# Minibinder design against a Balneolaceae RelE/ParE family toxin

The target is a RelE/ParE family toxin from a type II toxin-antitoxin system of Balneolaceae. The sequence used may represent one domain of the protein.

Target sequence: MAEKLPVIWSRESSAKVEEIKAYLLEEWSKKEVESFLKELKSFEDRIELFPKLYPASQKRSNMRKAVITKQQSVIYQVLESTIQIVTILDNRQDN

Starting binder, 84 residues: MSKKETELYLSIGLAAISAAREAFEEGFPEEVFEDNEEDFVRALVLAFGLSEERARYLYRYGREKDAEAVLKELERIAEKKIAE

In silico complex, binder last:
Amino acid sequence: MAEKLPVIWSRESSAKVEEIKAYLLEEWSKKEVESFLKELKSFEDRIELFPKLYPASQKRSNMRKAVITKQQSVIYQVLESTIQIVTILDNRQDN
Amino acid sequence: MSKKETELYLSIGLAAISAAREAFEEGFPEEVFEDNEEDFVRALVLAFGLSEERARYLYRYGREKDAEAVLKELERIAEKKIAE
């Protein structure tokens, strides 16, 4: 069985999570916050086991983009011994 | 196997299908496909119980011959797994 790589959240990505949680709670409900966190945890669990599941960007080598919800994509990179969550992109242009 | 583990494995399989669709549609260079292939194969084995040989065949056939046929077959496999 493959060894898990630890997932490290940058300060920017952690701040983005809190911003999205606040938005969802304000504009929607606690259920939407819980759903987002569940999807994020599920994503985290997937990449710990399958770090290269999502293709690397042709424009930014070492960067990978994973669509986790209709509104959010995670940008991450696979390093020798860790997975670094760089940021979260938020597509709420169509509010 | 726990319900939580079952949900995780299914989510891995669904993510693999989504990633493969993006890869097939972009027409990535060979190096990118080689980089993704092993995790794709392992994901299908784990999530859907396919053999490594079959998962690798589907990935390569989708890349080289008919991406939509492979994606349709994978979605059908996933639908059956969900129904279980």

The site comprises the target's helical residues D45, R46 and L49, a loop running from F50 to Q58, and a strand from R64 to V67. The binder meets it with helix 1, helix 2 and the loop between them. All structures and binding outcomes here come from computation, not from measurement.

Each variant is made from, and compared with, the best design so far, called the template. Replacements always refer to the binder.

Variant 1. P29K/D39S/F40M/A43M ranks far worse than the starting template. In the template, P29 rests on the target's Q58, A43 lies against its F50, and D39 touches F50 and K52 while hydrogen bonding to the K52 backbone. Serine may be too short for that bond and methionine too large for position 43, but the variant has no reliable pose in which to check.

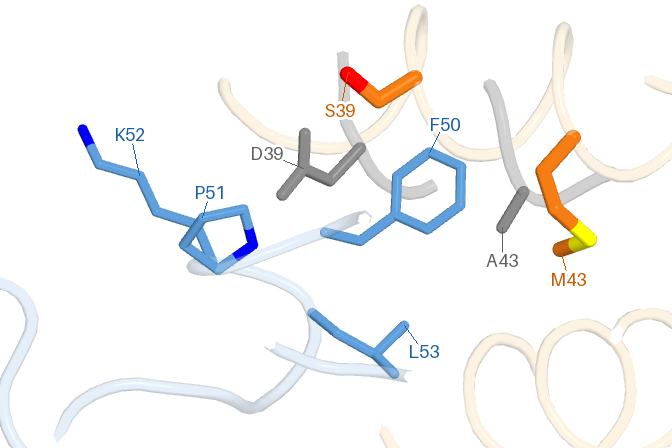
D39S and A43M near target residues F50, K52 and L53, with old side chains in gray, new ones in orange and target residues in blue. Throughout, dashed lines are the polar contacts of just the one model drawn; only those that persist from model to model count as bonds in the text.

Variant 2. F28L/D39H/R42A/A43Q also ranks far worse, and its placement is uncertain. The binder's F28 normally covers the target's P55 and Q58, while R42 lies on F50 and hydrogen bonds to the L49 backbone. Positions 39, 42 and 43 all border the target's F50, so changing them together plausibly spoils the fit around that ring.

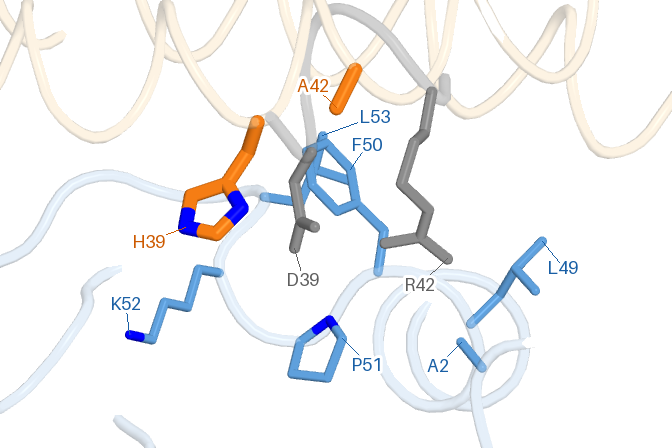
D39H and R42A beside the target's L49, F50 and K52.

Variant 3. With S11D/A15M/A16F/D35E, the design ranks far worse and cannot be docked with confidence. The template's A15 sits against the target's R46, A16 grazes L53, and D35 forms salt bridges with K52 and R64. Glutamate preserves that charge, so crowding at the two alanine positions is a likelier explanation, though an untested one.

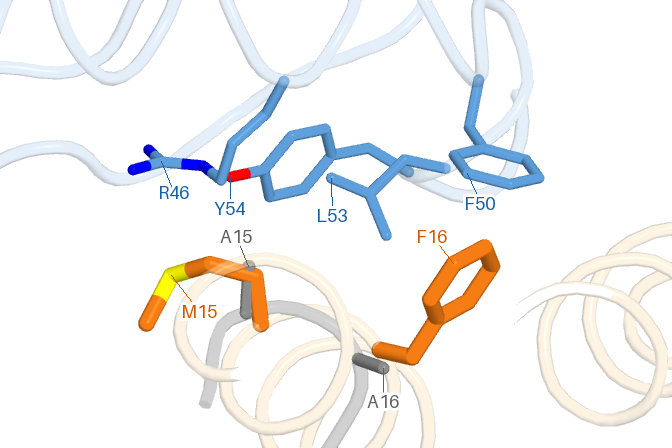
A15M and A16F with the target's R46, F50, L53 and Y54.

Variant 4. I12L/F40E ranks far worse, again without a dependable pose. The binder's I12 nestles against the target's R46 and F50, whereas F40 only brushes L53. Leucine changes the branching at a close contact, and glutamate puts a charge where a hydrophobic ring may support the binder's own fold. Either could be responsible.

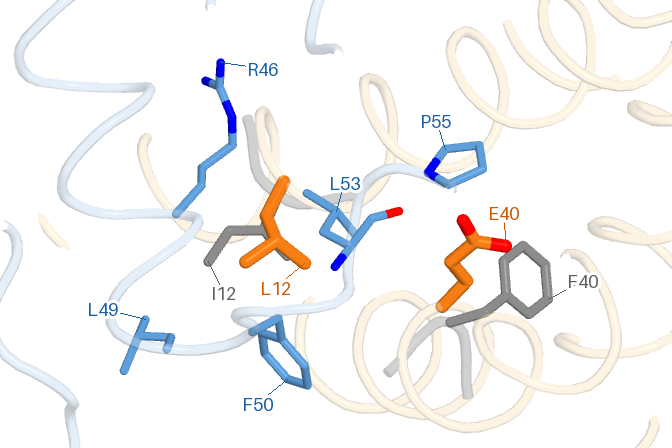
I12L and F40E near the target's R46, F50 and L53.

Variant 5. A16V/D39E ranks about level with the template, which is retained. V16 and the longer E39 both reach the target's L53, and E39 keeps the hydrogen bond to the K52 backbone. The binder's Y9 also gains contact with F50. However, D35 loses its salt bridge to K52, N36 its bond to that residue's backbone, and F28 its contact with P55, so gains and losses may cancel.

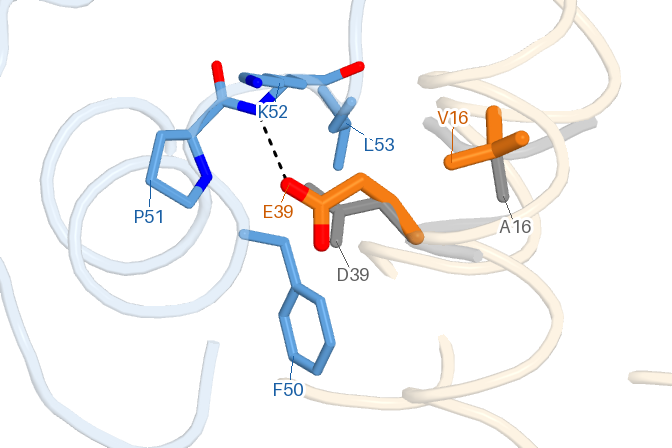
D39E and A16V alongside the target's F50, K52 and L53.

Variant 6. I12Y/R42I ranks worse and yields no trustworthy pose. Both original side chains lie on the target's F50. Tyrosine may be too bulky for the space I12 fills, and isoleucine cannot reproduce the side-chain hydrogen bonding available to R42 near L49.

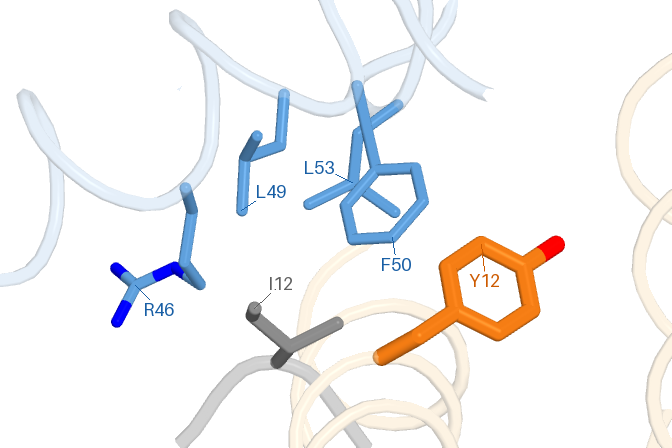
I12Y facing the target's R46, L49 and F50.

Variant 7. The combination L8V/I12R/E22L/F28L ranks far worse. It shortens the side chains that meet the target's D45 and P55, removes a charge near V67, and puts arginine where I12 touches the target's own R46. Repulsion between the arginines is plausible, but with no settled pose this remains an inference.

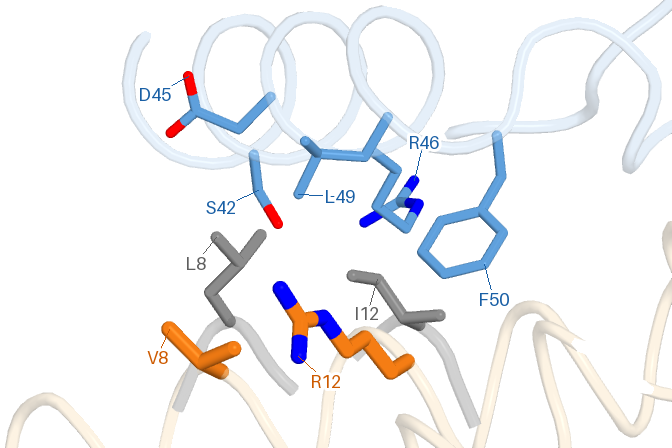
I12R and L8V near the target's D45, R46 and F50, with the variant laid onto the earlier design's pose.

Variant 8. D39Q/R42K ranks far better and becomes the template. Q39 keeps the aspartate's contacts and adds a hydrogen bond to the backbone of the target's L53. K42 stays on F50 but gives up the bond to L49. In helix 1, Y9 now meets F50, and I12 and A16 meet L53, while the binder's F28 leaves Q58 and L46 leaves F50. The pair appears to seat helix 1 more closely on the hydrophobic loop, although neither replacement is tested alone.

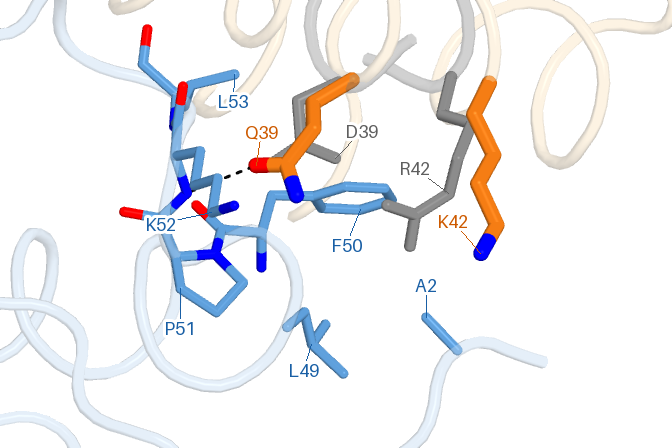
D39Q and R42K around the target's L49, F50, K52 and L53.

Variant 9. Against this new template, I12L/Q39H ranks far worse. L12 touches the same target residues as I12. H39 lies on F50, K52 and L53 but loses the backbone hydrogen bonds of Q39, and the binder's Y9, A16 and A23 lose their contacts with F50, L53 and P55, respectively. A rigid ring may be a poor substitute for a flexible polar side chain here, though leucine could contribute too.

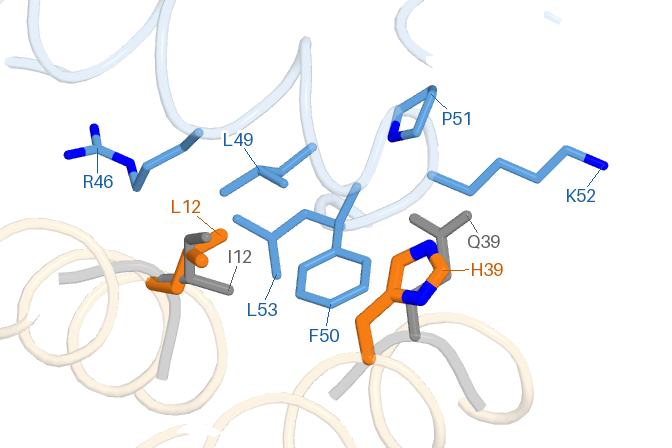
Q39H and I12L with the target's R46, F50, K52 and L53.

Variant 10. A16L/V32I/N36R/L46Y ranks far worse, with no credible placement. In the template, A16 and N36 lie against the target's L53, N36 also meets P55, and V32 and L46 make only glancing contacts. Every replacement adds bulk, and R36 brings positive charge toward the target's K52 and R64, so both crowding and repulsion are possible.

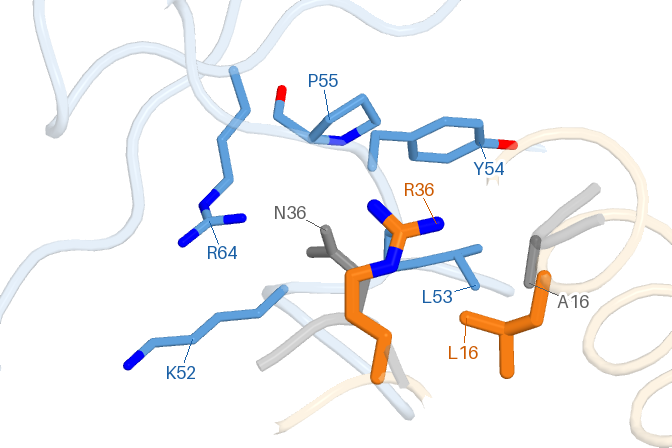
N36R and A16L near the target's K52, L53, P55 and R64.

Variant 11. D35E/Q39E ranks better, and both replacements are carried forward. E35 preserves the salt bridges to the target's K52 and R64. E39 keeps the bond to the K52 backbone and trades the one to L53 for packing against that residue. The contacts change little, but the added negative charge may suit this basic patch. E39 brought no net gain in variant 5, so its value may depend on the accompanying residues.

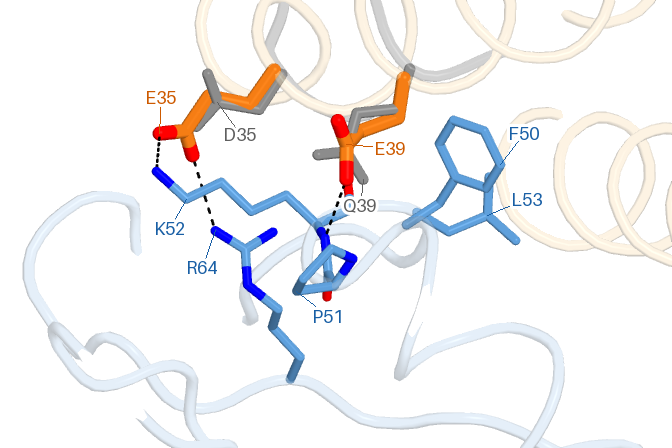
Q39E and D35E beside the target's K52, L53 and R64.

Variant 12. I12L/A19F ranks far worse, and the pose becomes unreliable. The template's I12 spans the target's R46, F50 and L53, and A19 lies against Y54, where a phenyl ring may not fit. I12L has now appeared in several poorly ranked variants, which casts suspicion on it without isolating its effect.

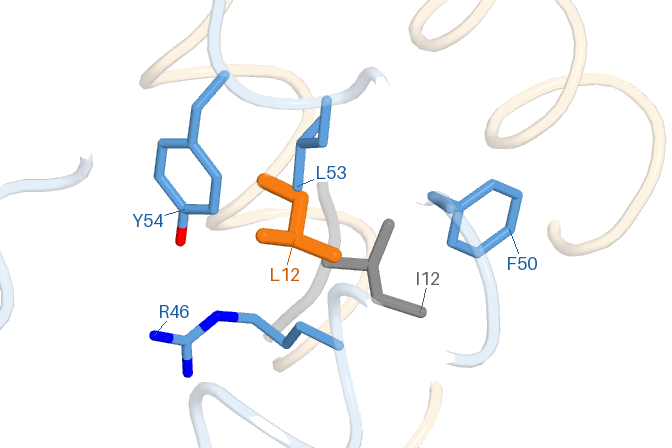
I12L among the target's R46, F50, L53 and Y54.

Variant 13. For Y9F/N36V/E39V/A43V, the ranking is far worse. F9 and V43 still touch the target's F50, and F9 and L8 gain contact with L49. However, the valines at 36 and 39 give up hydrogen bonds to the backbone of K52 and Y54, while the binder's A16 slips off L53, and A23 and F28 off P55. The added hydrophobic contact apparently does not make up for these losses.

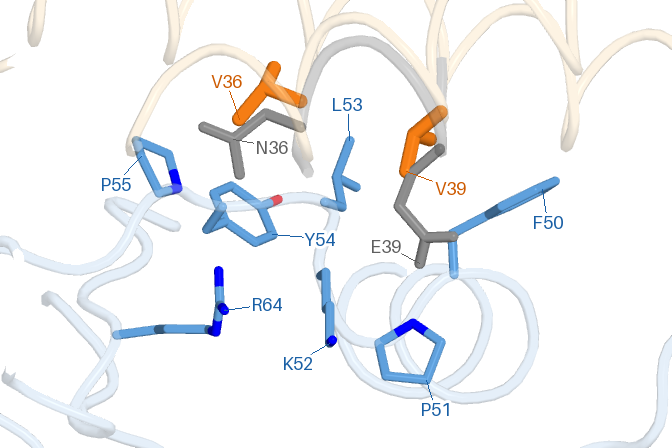
N36V and E39V along the target's loop from F50 to P55.

Variant 14. A15G/A43M ranks far worse and leaves the binder's position unresolved. A15 normally meets the target's R46 and Y54, and A43 meets F50. Glycine removes a methyl group and tends to destabilize helices, while methionine may overfill position 43, as suspected in variant 1.

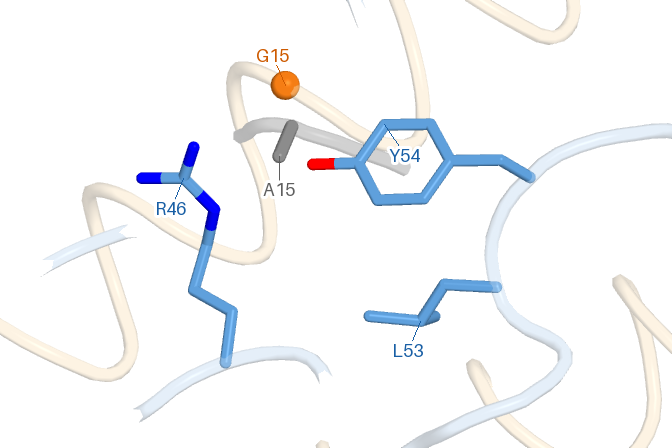
A15G next to the target's R46, L53 and Y54.

Variant 15. A19N/E22Y/F28E/N36A ranks better and is adopted as the template. N19 stays on the target's Y54 and reaches V67, hydrogen bonding to its backbone, and Y22 also settles on V67. The binder's E26 gains a salt bridge to K65, and V32 forms a backbone-to-backbone hydrogen bond with A56. In exchange, E28 and A36 largely withdraw from the target, and L8 leaves R46. The new contacts with the strand and A56 probably outweigh these losses, and the bonds made by N36 prove dispensable in this setting.

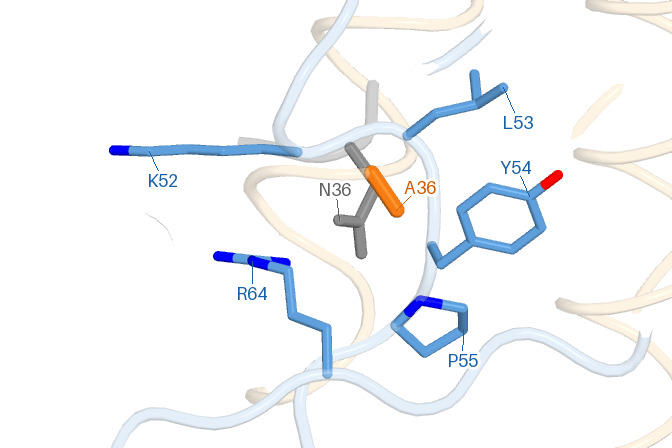
N36A near the target's K52, L53, Y54 and P55.

Variant 16. N19Q/Y22K/E35W/A36S ranks far worse. The pose shifts: Q19 touches the target's Y54 and P55 but loses V67, which K22 scarcely reaches. W35 meets F50 and the K52 backbone but cannot form the salt bridges, and S36 has no stable contact. Helix 1 gains contact with L49 while Y9 leaves F50, I12 leaves L53 and A15 leaves R46. Losing both the strand contacts and the charge pairing probably lets the binder slide.

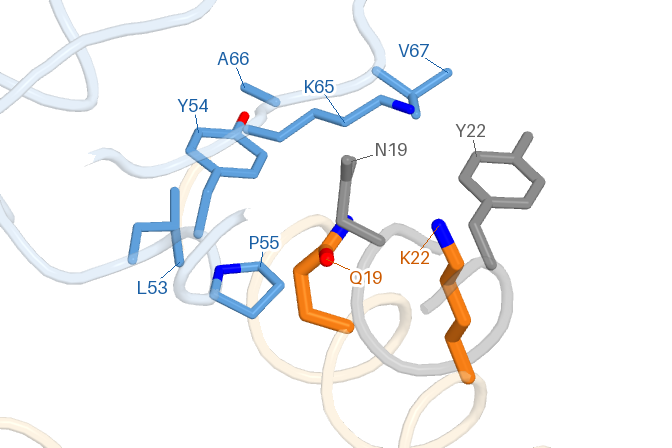
N19Q and Y22K near the target's Y54, P55 and V67.

The best design overall is variant 15, which ranks far better than the start and has a confidently predicted interface. Relative to the start, it carries A19N/E22Y/F28E/D35E/N36A/D39E/R42K.

Final sequence: MSKKETELYLSIGLAAISNARYAFEEGEPEEVFEEAEEEFVKALVLAFGLSEERARYLYRYGREKDAEAVLKELERIAEKKIAE

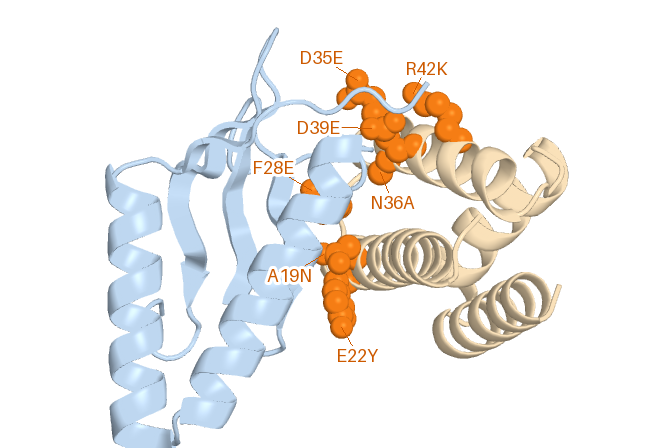
The final complex, with the target in pale blue, the binder in pale orange and side chains that differ from the start as orange spheres.

The predictions favor a close fit over the target's R46, F50, L53 and Y54, supplied by the binder's Y9, I12 and small alanines at 15, 16 and 43. Valine appears tolerable at 16. On helix 2, they favor an acidic residue at 35 for the target's K52 and R64, and glutamate or glutamine at 39 to hydrogen bond with the loop backbone, alongside lysine at 42. The interface extends to the target's strand through N19 and Y22 at V67 and E26 at K65, while the binder's V32 pairs with the A56 backbone.

The predictions argue against replacing I12, placing bulky side chains at 15, 16, 19 or 43, removing the charge at 35, or using serine, histidine or valine at 39. Because every variant combines replacements, these preferences are inferred from patterns and are not established for any single position.